The binder covers a patch of a DUF5678 domain-containing protein from Sphingobium that includes the helix near the N-terminus, a second helix, the neighbouring strands and a long C-terminal loop. The surface mixes exposed hydrophobic side chains with charged ones.

Target: MSQPLAIEVDANYDFFLRHLREYVESHAGQYALMKNRSVIEFFDKPGDAYRYAKRAFEDGIFSIQEVTEEPIDLGFFSHVGN

Starting antibody Fv: VH: QVQLQQSDAELVKPGASVKISCKASGYTFTSYFMHWAKQKPEQGLEWIGYINPYSGITKYNEKFKGKATLTADKSSSTAYMQLNSLTSEDSAVYFCKREGQGHWGQGTTLTVSS VL: DIQMTQSPASLSVSVGETVTITCRASENVDDLLAWYQQKQGKSPQLLVYAADDLADGVPSRFSGSGSGTQYSLKINSLQSEDFGSYYCQHFNFRGRTFGGGTRLEIK

This is the structural model for those sequences.
């Protein structure tokens, strides 16, 4: 069962912050594709992450987080309408 | 049906403030981000910012920081945008837009007239 | 901030013609670009998402293309309902930026 987008994005960001140090050490400058409070895959380009997610997740509910030492409170996200 | 009903047109004097509302129906209000945009006659669209109505977290276009304040009321399923220190440059049509395809409010015309 | 330069600013064309509208970004936007259609007095409606992904219900005569800093919207065999204004929009974790728009008018 898919979560609402706003809740998904918030939960993914919280999970990302809990693992920030690890991700920055290994994946700085990359983009984490996130779903269900986890990282699915790291991408070098956010467009690739976006296209992958649009094909992989039929509900269209996911988020993409830039891997930096000072992450934005929310990464960017995708959406599918009801 | 998803619907976003915005408040009526406003005619206000320079220096005043205005609060435009966007009442959501047909979906769970806290489930989707709400965006706001500005459109002046004969000019393009400008993105103002968004609010996550679940968490209350906002993000603003740098141009509108200090000008616009976005809030959301979960109990009434209504998003609000307050515009401060109005000038004639703020005269425009303002839209709310739910994150996703094809979910725009009808627009609220703001006229700032001396 | 990313600047979006859209051209042309306006076009006068006849039904049945093919038109191309372009959008140039000041830096690589990595296909994170959408196209919107706006009819007079109406709200914008999404046409294309992620540079080339048609939104639900959009006729196949519309297509998006491009990469990097250069993107295009093409309308084949233009119909009377296609007249109006068109906007490109970049979006990412820093926000959203619209192009200046293209007004498509009947010749």
């Amino acid at each position: 069962m898919s979560q609402p987008l706003a809740i998904e994005v918030d939960a993914n960001y919280d999970f990302f912050l809990r693992h920030l140090r690890e991700y920055v050490e290994s994946h700085a400058g990359q983009y984490a594709l996130m779903k269900n409070r986890s990282v699915i895959e790291f991408f070098d380009k956010p467009g690739d992450a976006y296209r992958y997610a649009k094909r992989a997740f039929e509900d269209g509910i996911f988020s993409i987080q830039e891997v930096t030492e000072e992450p934005i409170d929310l990464g960017f996200f995708s959406h599918v309408g009801n | 049906q998803v619907q976003l009903q915005q408040s009526d047109a406003e005619l206000v004097k320079p220096g005043a403030s205005v609060k435009i509302s966007c009442k959501a129906s047909g979906y769970t209000f806290t489930s989707y981000f709400m965006h706001w945009a500005k459109q002046k006659p004969e000019q393009g669209l400008e993105w103002i910012g968004y609010i996550n109505p679940y968490s209350g977290i906002t993000k603003y276009n740098e141009k509108f920081k200090g000008k616009a304040t976005l809030t959301a009321d979960k109990s009434s399923s209504t998003a609000y945008m307050q515009l401060n220190s109005l000038t004639s440059e703020d005269s425009a049509v303002y839209f709310c837009k739910r994150e996703g395809q094809g979910h725009w409010g009808q627009g609220t015309t703001l006229t700032v007239s001396s | 901030d990313i600047q979006m330069t859209q051209s042309p600013a306006s076009l006068s064309v006849s039904v049945g013609e093919t038109v191309t509208i372009t959008c140039r970004a000041s830096e690589n936007v990595d296909d994170l670009l959408a196209w919107y259609q706006q009819k007079q007095g109406k709200s914008p409606q999404l046409l294309v998402y992620a540079a080339d992904d048609l939104a639900d219900g959009v006729p196949s005569r519309f297509s998006g293309s491009g990469s990097g800093t250069q993107y295009s919207l093409k309308i084949n065999s233009l119909q009377s309902e296609d007249f109006g204004s068109y906007y490109c929009q970049h979006f990412n974790f820093r926000g959203r930026t619209f192009g200046g728009g293209t007004r498509l008018e009947i010749k």

All structures and binding effects here are computed from modelled complexes, not measured. Binder residues carry HC (heavy chain) or LC (light chain) and are numbered sequentially along each chain; unprefixed residues are the target's. Each mutant is built on and compared with the baseline, the best design so far.

## Mutant 1: HC 27, 31, 100

The HC swaps are Y to H at position 27, S to T at position 31 and G to P at position 100. HC Y27 has no steady contact, HC S31 rests on P4 and pairs its backbone with L5 and A6, and HC G100 grazes H79.

Predicted binding is essentially unchanged, so the baseline stays. HC T31 keeps P4 and the A6 bond, while HC P100 lies against L5 and H79. Small gains and losses may cancel.

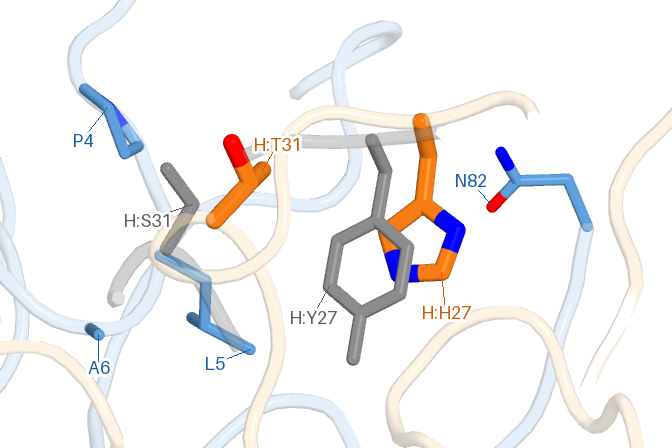
HC S to T at position 31 and Y to H at position 27 near P4, L5 and A6, with old side chains gray, new ones orange and target residues blue. Each close-up shows one of several predicted models, with close polar atoms joined by dashes; some don't hold up in repeat predictions, and the text doesn't count them.

## Mutant 2: HC 30, 32, 99

The HC takes T to Y at position 30, Y to S at position 32 and E to F at position 99. The originals respectively brush A6, hydrogen-bond to N82, and pack against L5 and F77.

This combination is predicted to weaken binding sharply. No reliable complex emerges, so crowding by the new rings is only a guess.

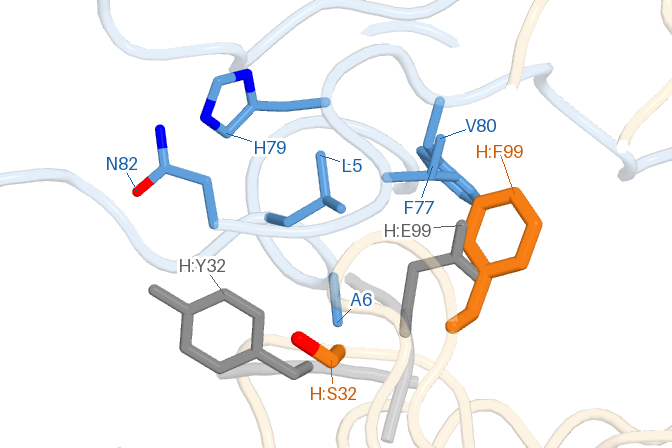
HC E to F at position 99 and Y to S at position 32, with L5, F77 and N82.

## Mutant 3: HC 32, 98

Next come Y to A at position 32 and R to Y at position 98. HC Y32 hydrogen-bonds to N82, which HC R98 only skims.

The prediction hardly moves, and neither swap is kept. HC A32 grazes A6, HC Y98 finds no steady partner, and LC F93 picks up P46. The hydrogen bond to N82 looks dispensable.

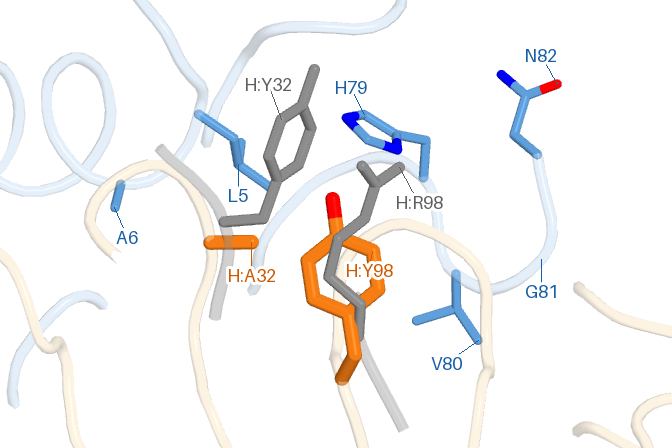
HC Y to A at position 32 and R to Y at position 98, with A6 and N82.

## Mutant 4: HC 55, LC 30

HC S to Y at position 55 joins LC D to N at position 30. The serine is just within reach of D10; the aspartate sits on P46 and hydrogen-bonds to the G47 backbone.

Binding is predicted to weaken greatly, and the model cannot place the binder with confidence. Tyrosine may be too bulky beside D10, but the swaps cannot be separated.

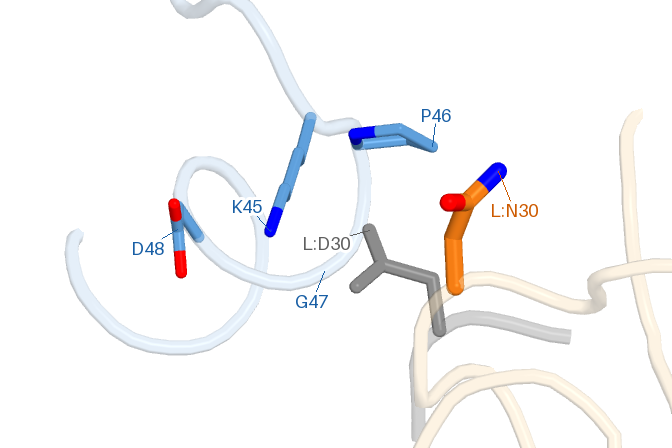
LC D to N at position 30, beside P46 and G47.

## Mutant 5: LC 31, 91, 93

The LC gets D to L at position 31, F to L at position 91 and F to H at position 93. LC D31 forms a salt bridge with R51, LC F91 leans on target Y50, and LC F93 nestles among Y31, E66, I72, G75 and F76.

The set is predicted to weaken binding, leaving no dependable pose. Giving up a charge pair and a well-surrounded phenyl ring could explain it.

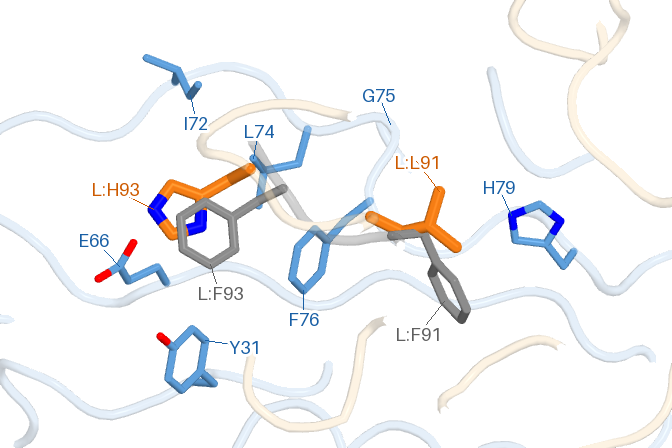
LC F to H at position 93 and F to L at position 91, with Y31, E66 and F76.

## Mutant 6: LC 30, 49

Here the swaps are D to L at position 30 and, in the framework, Y to V at position 49. LC D30 contacts P46 and the G47 backbone; LC Y49 lies against target Y50.

The pair is predicted to strengthen binding and becomes the baseline. LC L30 covers Y31 and P46 and bonds to G47 through its main chain, while LC V49 still reaches target Y50. That backbone bond needs no carboxylate, so shedding a charge here may help.

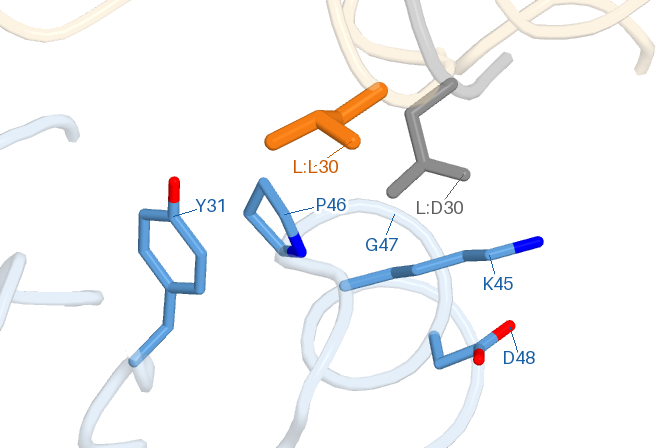
LC D to L at position 30, with Y31, P46 and G47.

## Mutant 7: LC 91, 92

CDR-L3 receives F to T at position 91 and N to F at position 92. LC F91 now packs against F76, and LC N92 has no steady partner.

Weaker binding is predicted. LC T91 loses F76, LC F92 only brushes Y31, and HC Y50 leaves F77. The lost packing apparently outweighs new polar contacts from LC D53 to target Y50 and LC R94 to E66.

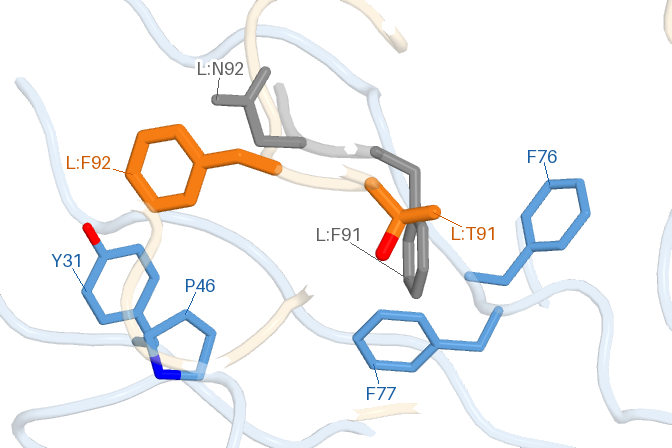
LC F to T at position 91 and N to F at position 92, with Y31, P46 and F76.

## Mutant 8: HC 57, LC 30, 49

HC I to T at position 57 accompanies two LC reversions, L to D at position 30 and V to Y at position 49. HC I57 skims D10 and L74, LC L30 meets Y31, P46 and G47, and LC V49 touches target Y50.

These swaps are predicted to weaken binding. HC T57 packs on L74, but LC D30 trades Y31 for K45, HC Y50 loses F77, and LC A50 loses a backbone bond to R51. Undoing mutant 6 is the likely cause, though the threonine may contribute.

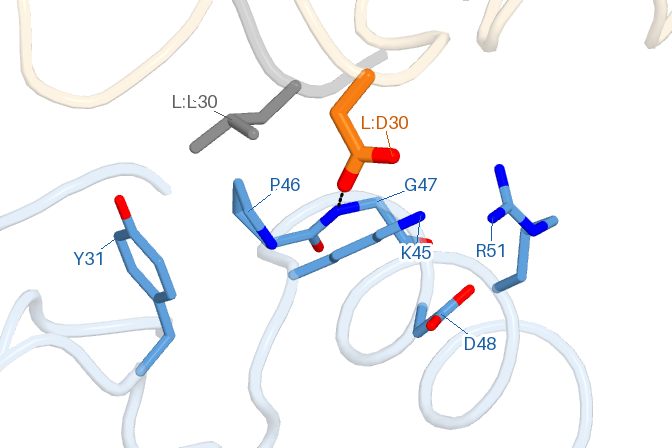
LC L to D at position 30, with Y31, K45 and P46.

## Mutant 9: HC 99, LC 92

This one combines HC E to T at position 99 with LC N to F at position 92. The glutamate lies against L5 and F77, while the asparagine makes no lasting contact.

Predicted binding weakens severely. With no trustworthy pose, there are no contacts to explain why.

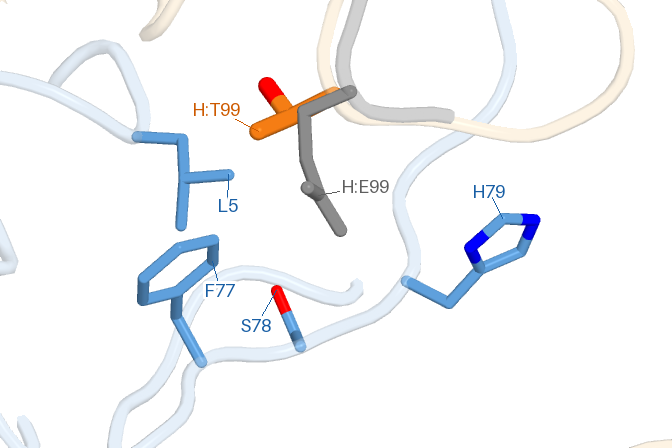
HC E to T at position 99, overlaid on the baseline pose with L5 and F77.

## Mutant 10: HC 50, LC 53

The swaps are HC Y to Q at position 50 and LC D to I at position 53. The tyrosine packs against F77, and the aspartate forms a salt bridge with K54.

The mutant is predicted to weaken binding substantially. The binder shifts: HC Q50 hardly reaches L74, LC I53 settles on target Y50 and R51, and HC hydrogen bonds to A6 and D10 disappear. Removing an aromatic contact and a charge pair together plausibly unseats it.

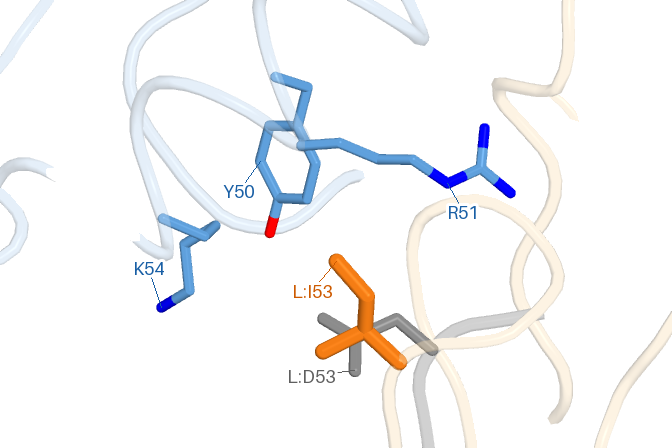
LC D to I at position 53, with target Y50, R51 and K54.

## Mutant 11: HC 99, LC 30, 92

HC E to T at position 99 and LC N to F at position 92 return, now with LC L to G at position 30. HC E99 touches L5 and F77, LC N92 nothing steadily, and LC L30 touches Y31, P46 and G47.

Together they are predicted to strengthen binding, and all enter the baseline. HC T99 keeps F77, LC G30 keeps the backbone bond to G47, and LC F92 takes over Y31 and P46.

Only the glycine separates this from mutant 9, so it makes the difference in this background. Leucine and phenylalanine probably compete for the same patch, which would also fit the poor reach of LC F92 in mutant 7.

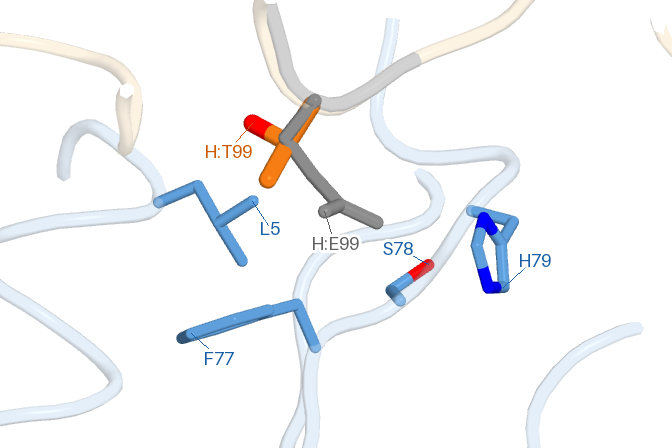
HC E to T at position 99, with L5, F77 and H79.

## Mutant 12: HC 50, 52, LC 49

HC Y to V at position 50 and N to D at position 52 come with LC V to I at position 49. HC Y50 engages D73, L74 and F77, HC N52 hydrogen-bonds to D10 and the A6 backbone, and LC V49 touches target Y50 and H79.

The prediction is for weaker binding. In a shifted pose, both new HC residues land on F76, LC I49 meets target Y50 and N82, and HC S31 loses P4 and A6. Valine lacks tyrosine's reach and hydroxyl, and aspartate may be repelled by D10.

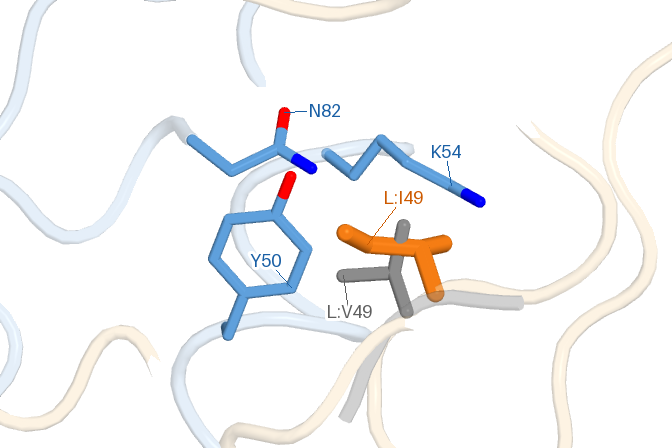
LC V to I at position 49 with target Y50, K54 and N82, the baseline binder overlaid on the mutant's pose.

## Mutant 13: LC 92, 93

Now it is F to E at position 92 and F to R at position 93. Both LC rings cover Y31 and P46, and LC F93 also reaches I64, Q65, E66 and F76.

Binding is predicted to weaken by a wide margin. LC R93 forms a salt bridge with E66 and LC E92 hydrogen-bonds to Y31, but the new glutamate sits near the like-charged E66. Polar contacts seem a poor substitute for burying this surface.

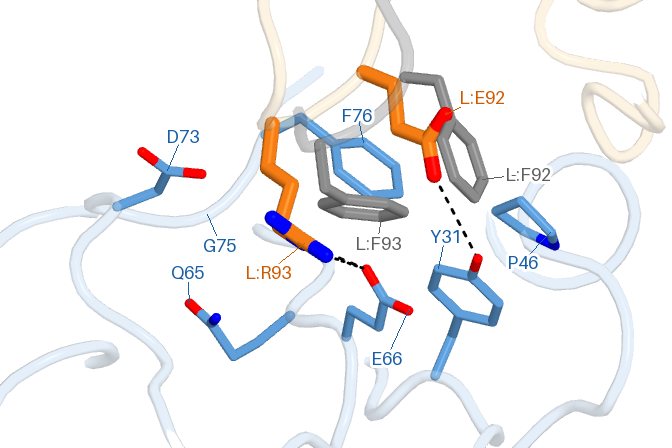
LC F to E at position 92 and F to R at position 93, with Y31, P46 and E66.

## Mutant 14: LC 30, 93, 96

The LC swaps are G to D at position 30, F to L at position 93 and R to A at position 96. LC G30 bonds to G47, LC F93 spans the patch from Y31 to F76, and LC R96 hydrogen-bonds to the G75 backbone.

Much weaker binding is predicted. The binder moves, leaving LC D30 on P46, LC L93 on Y31 alone and LC A96 without a steady partner. The salt bridge from LC D31 to K45 also goes. Any of the swaps could be responsible.

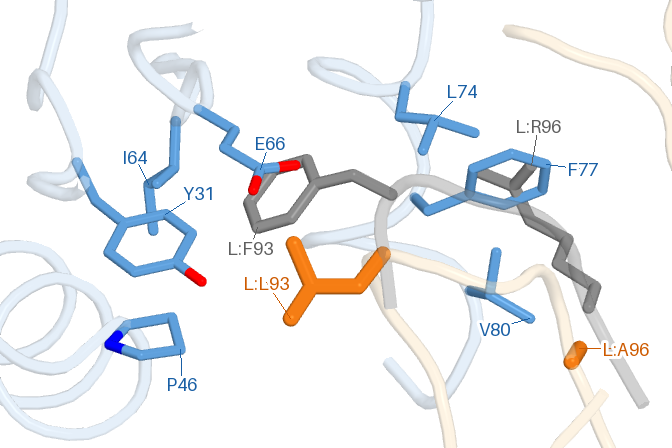
LC F to L at position 93 and R to A at position 96, with Y31, P46 and E66.

## Mutant 15: HC 32, LC 91

HC Y to H at position 32 is paired with LC F to T at position 91. The tyrosine now just grazes L5 and A6; the phenylalanine packs against F76 and H79.

This is predicted to strengthen binding, and both swaps join the baseline. HC H32 remains peripheral, while LC T91 holds F76, unlike in mutant 7. The contacts do not explain the gain.

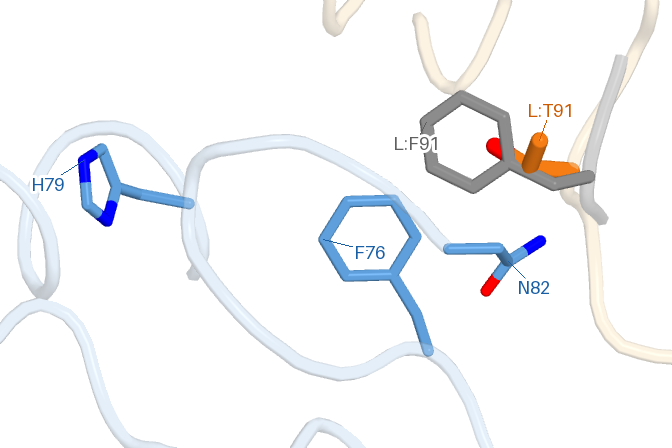
LC F to T at position 91, with F76, H79 and N82.

## Mutant 16: HC 50, LC 32, 92

HC Y to N at position 50 comes with LC L to N at position 32 and F to L at position 92. HC Y50 hydrogen-bonds to D73 and the L74 backbone and packs against L74 and F77. LC L32 covers P46 and F76, and LC F92 covers Y31 and P46.

The swaps are predicted to weaken binding drastically, and no convincing pose remains. Each reduces nonpolar surface, a likely cost on both chains.

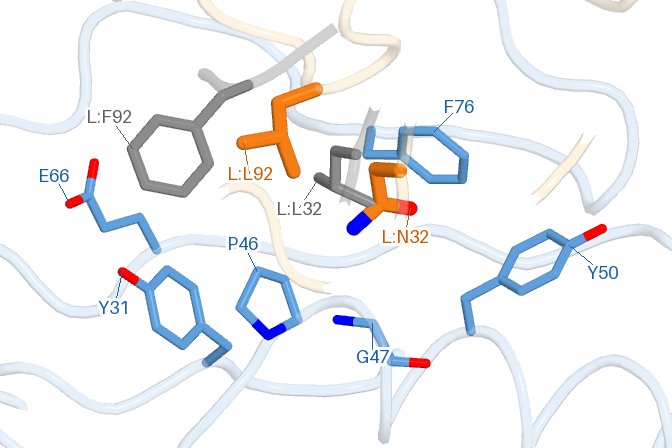
LC L to N at position 32 and F to L at position 92, overlaid on the baseline pose with Y31, P46 and F76.

## What the predictions favor

Mutant 15 is the best overall, predicted to bind far more strongly than the start. It carries HC H32 and T99 with LC G30, V49, T91 and F92.

Final design: VH: QVQLQQSDAELVKPGASVKISCKASGYTFTSHFMHWAKQKPEQGLEWIGYINPYSGITKYNEKFKGKATLTADKSSSTAYMQLNSLTSEDSAVYFCKRTGQGHWGQGTTLTVSS VL: DIQMTQSPASLSVSVGETVTITCRASENVGDLLAWYQQKQGKSPQLLVVAADDLADGVPSRFSGSGSGTQYSLKINSLQSEDFGSYYCQHTFFRGRTFGGGTRLEIK

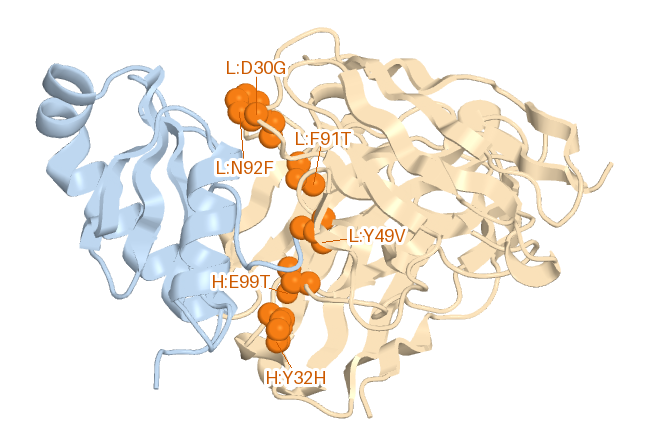
The final complex, with the target pale blue, the binder pale orange and side chains that differ from the start as orange spheres.

The predictions favor aromatic cover of the target's hydrophobic patches: LC F92 and F93 over Y31 and P46, and HC F33 and Y50 over L74 and F77, with LC L32 on P46 and F76. Compact residues fit nearby, namely threonine at HC 99 and LC 91, valine at LC 49, and glycine at LC 30 when LC 92 is phenylalanine.

Around this core, the modelled interface uses neutral hydrogen-bonding residues, HC N52 and S55, against D10, and the HC S31 backbone against L5 and A6. Acidic LC D31 and D53 meet K45, R51 and K54, while basic LC R94 and R96 meet E66 and D73.

The predictions argue against shrinking HC Y50 or LC F93, putting charges at LC 92 and 93, placing acids beside D10 or E66, and pairing leucine at LC 30 with phenylalanine at LC 92. Most of these lessons rest on combined swaps, so they are firmer for patches than for single residues.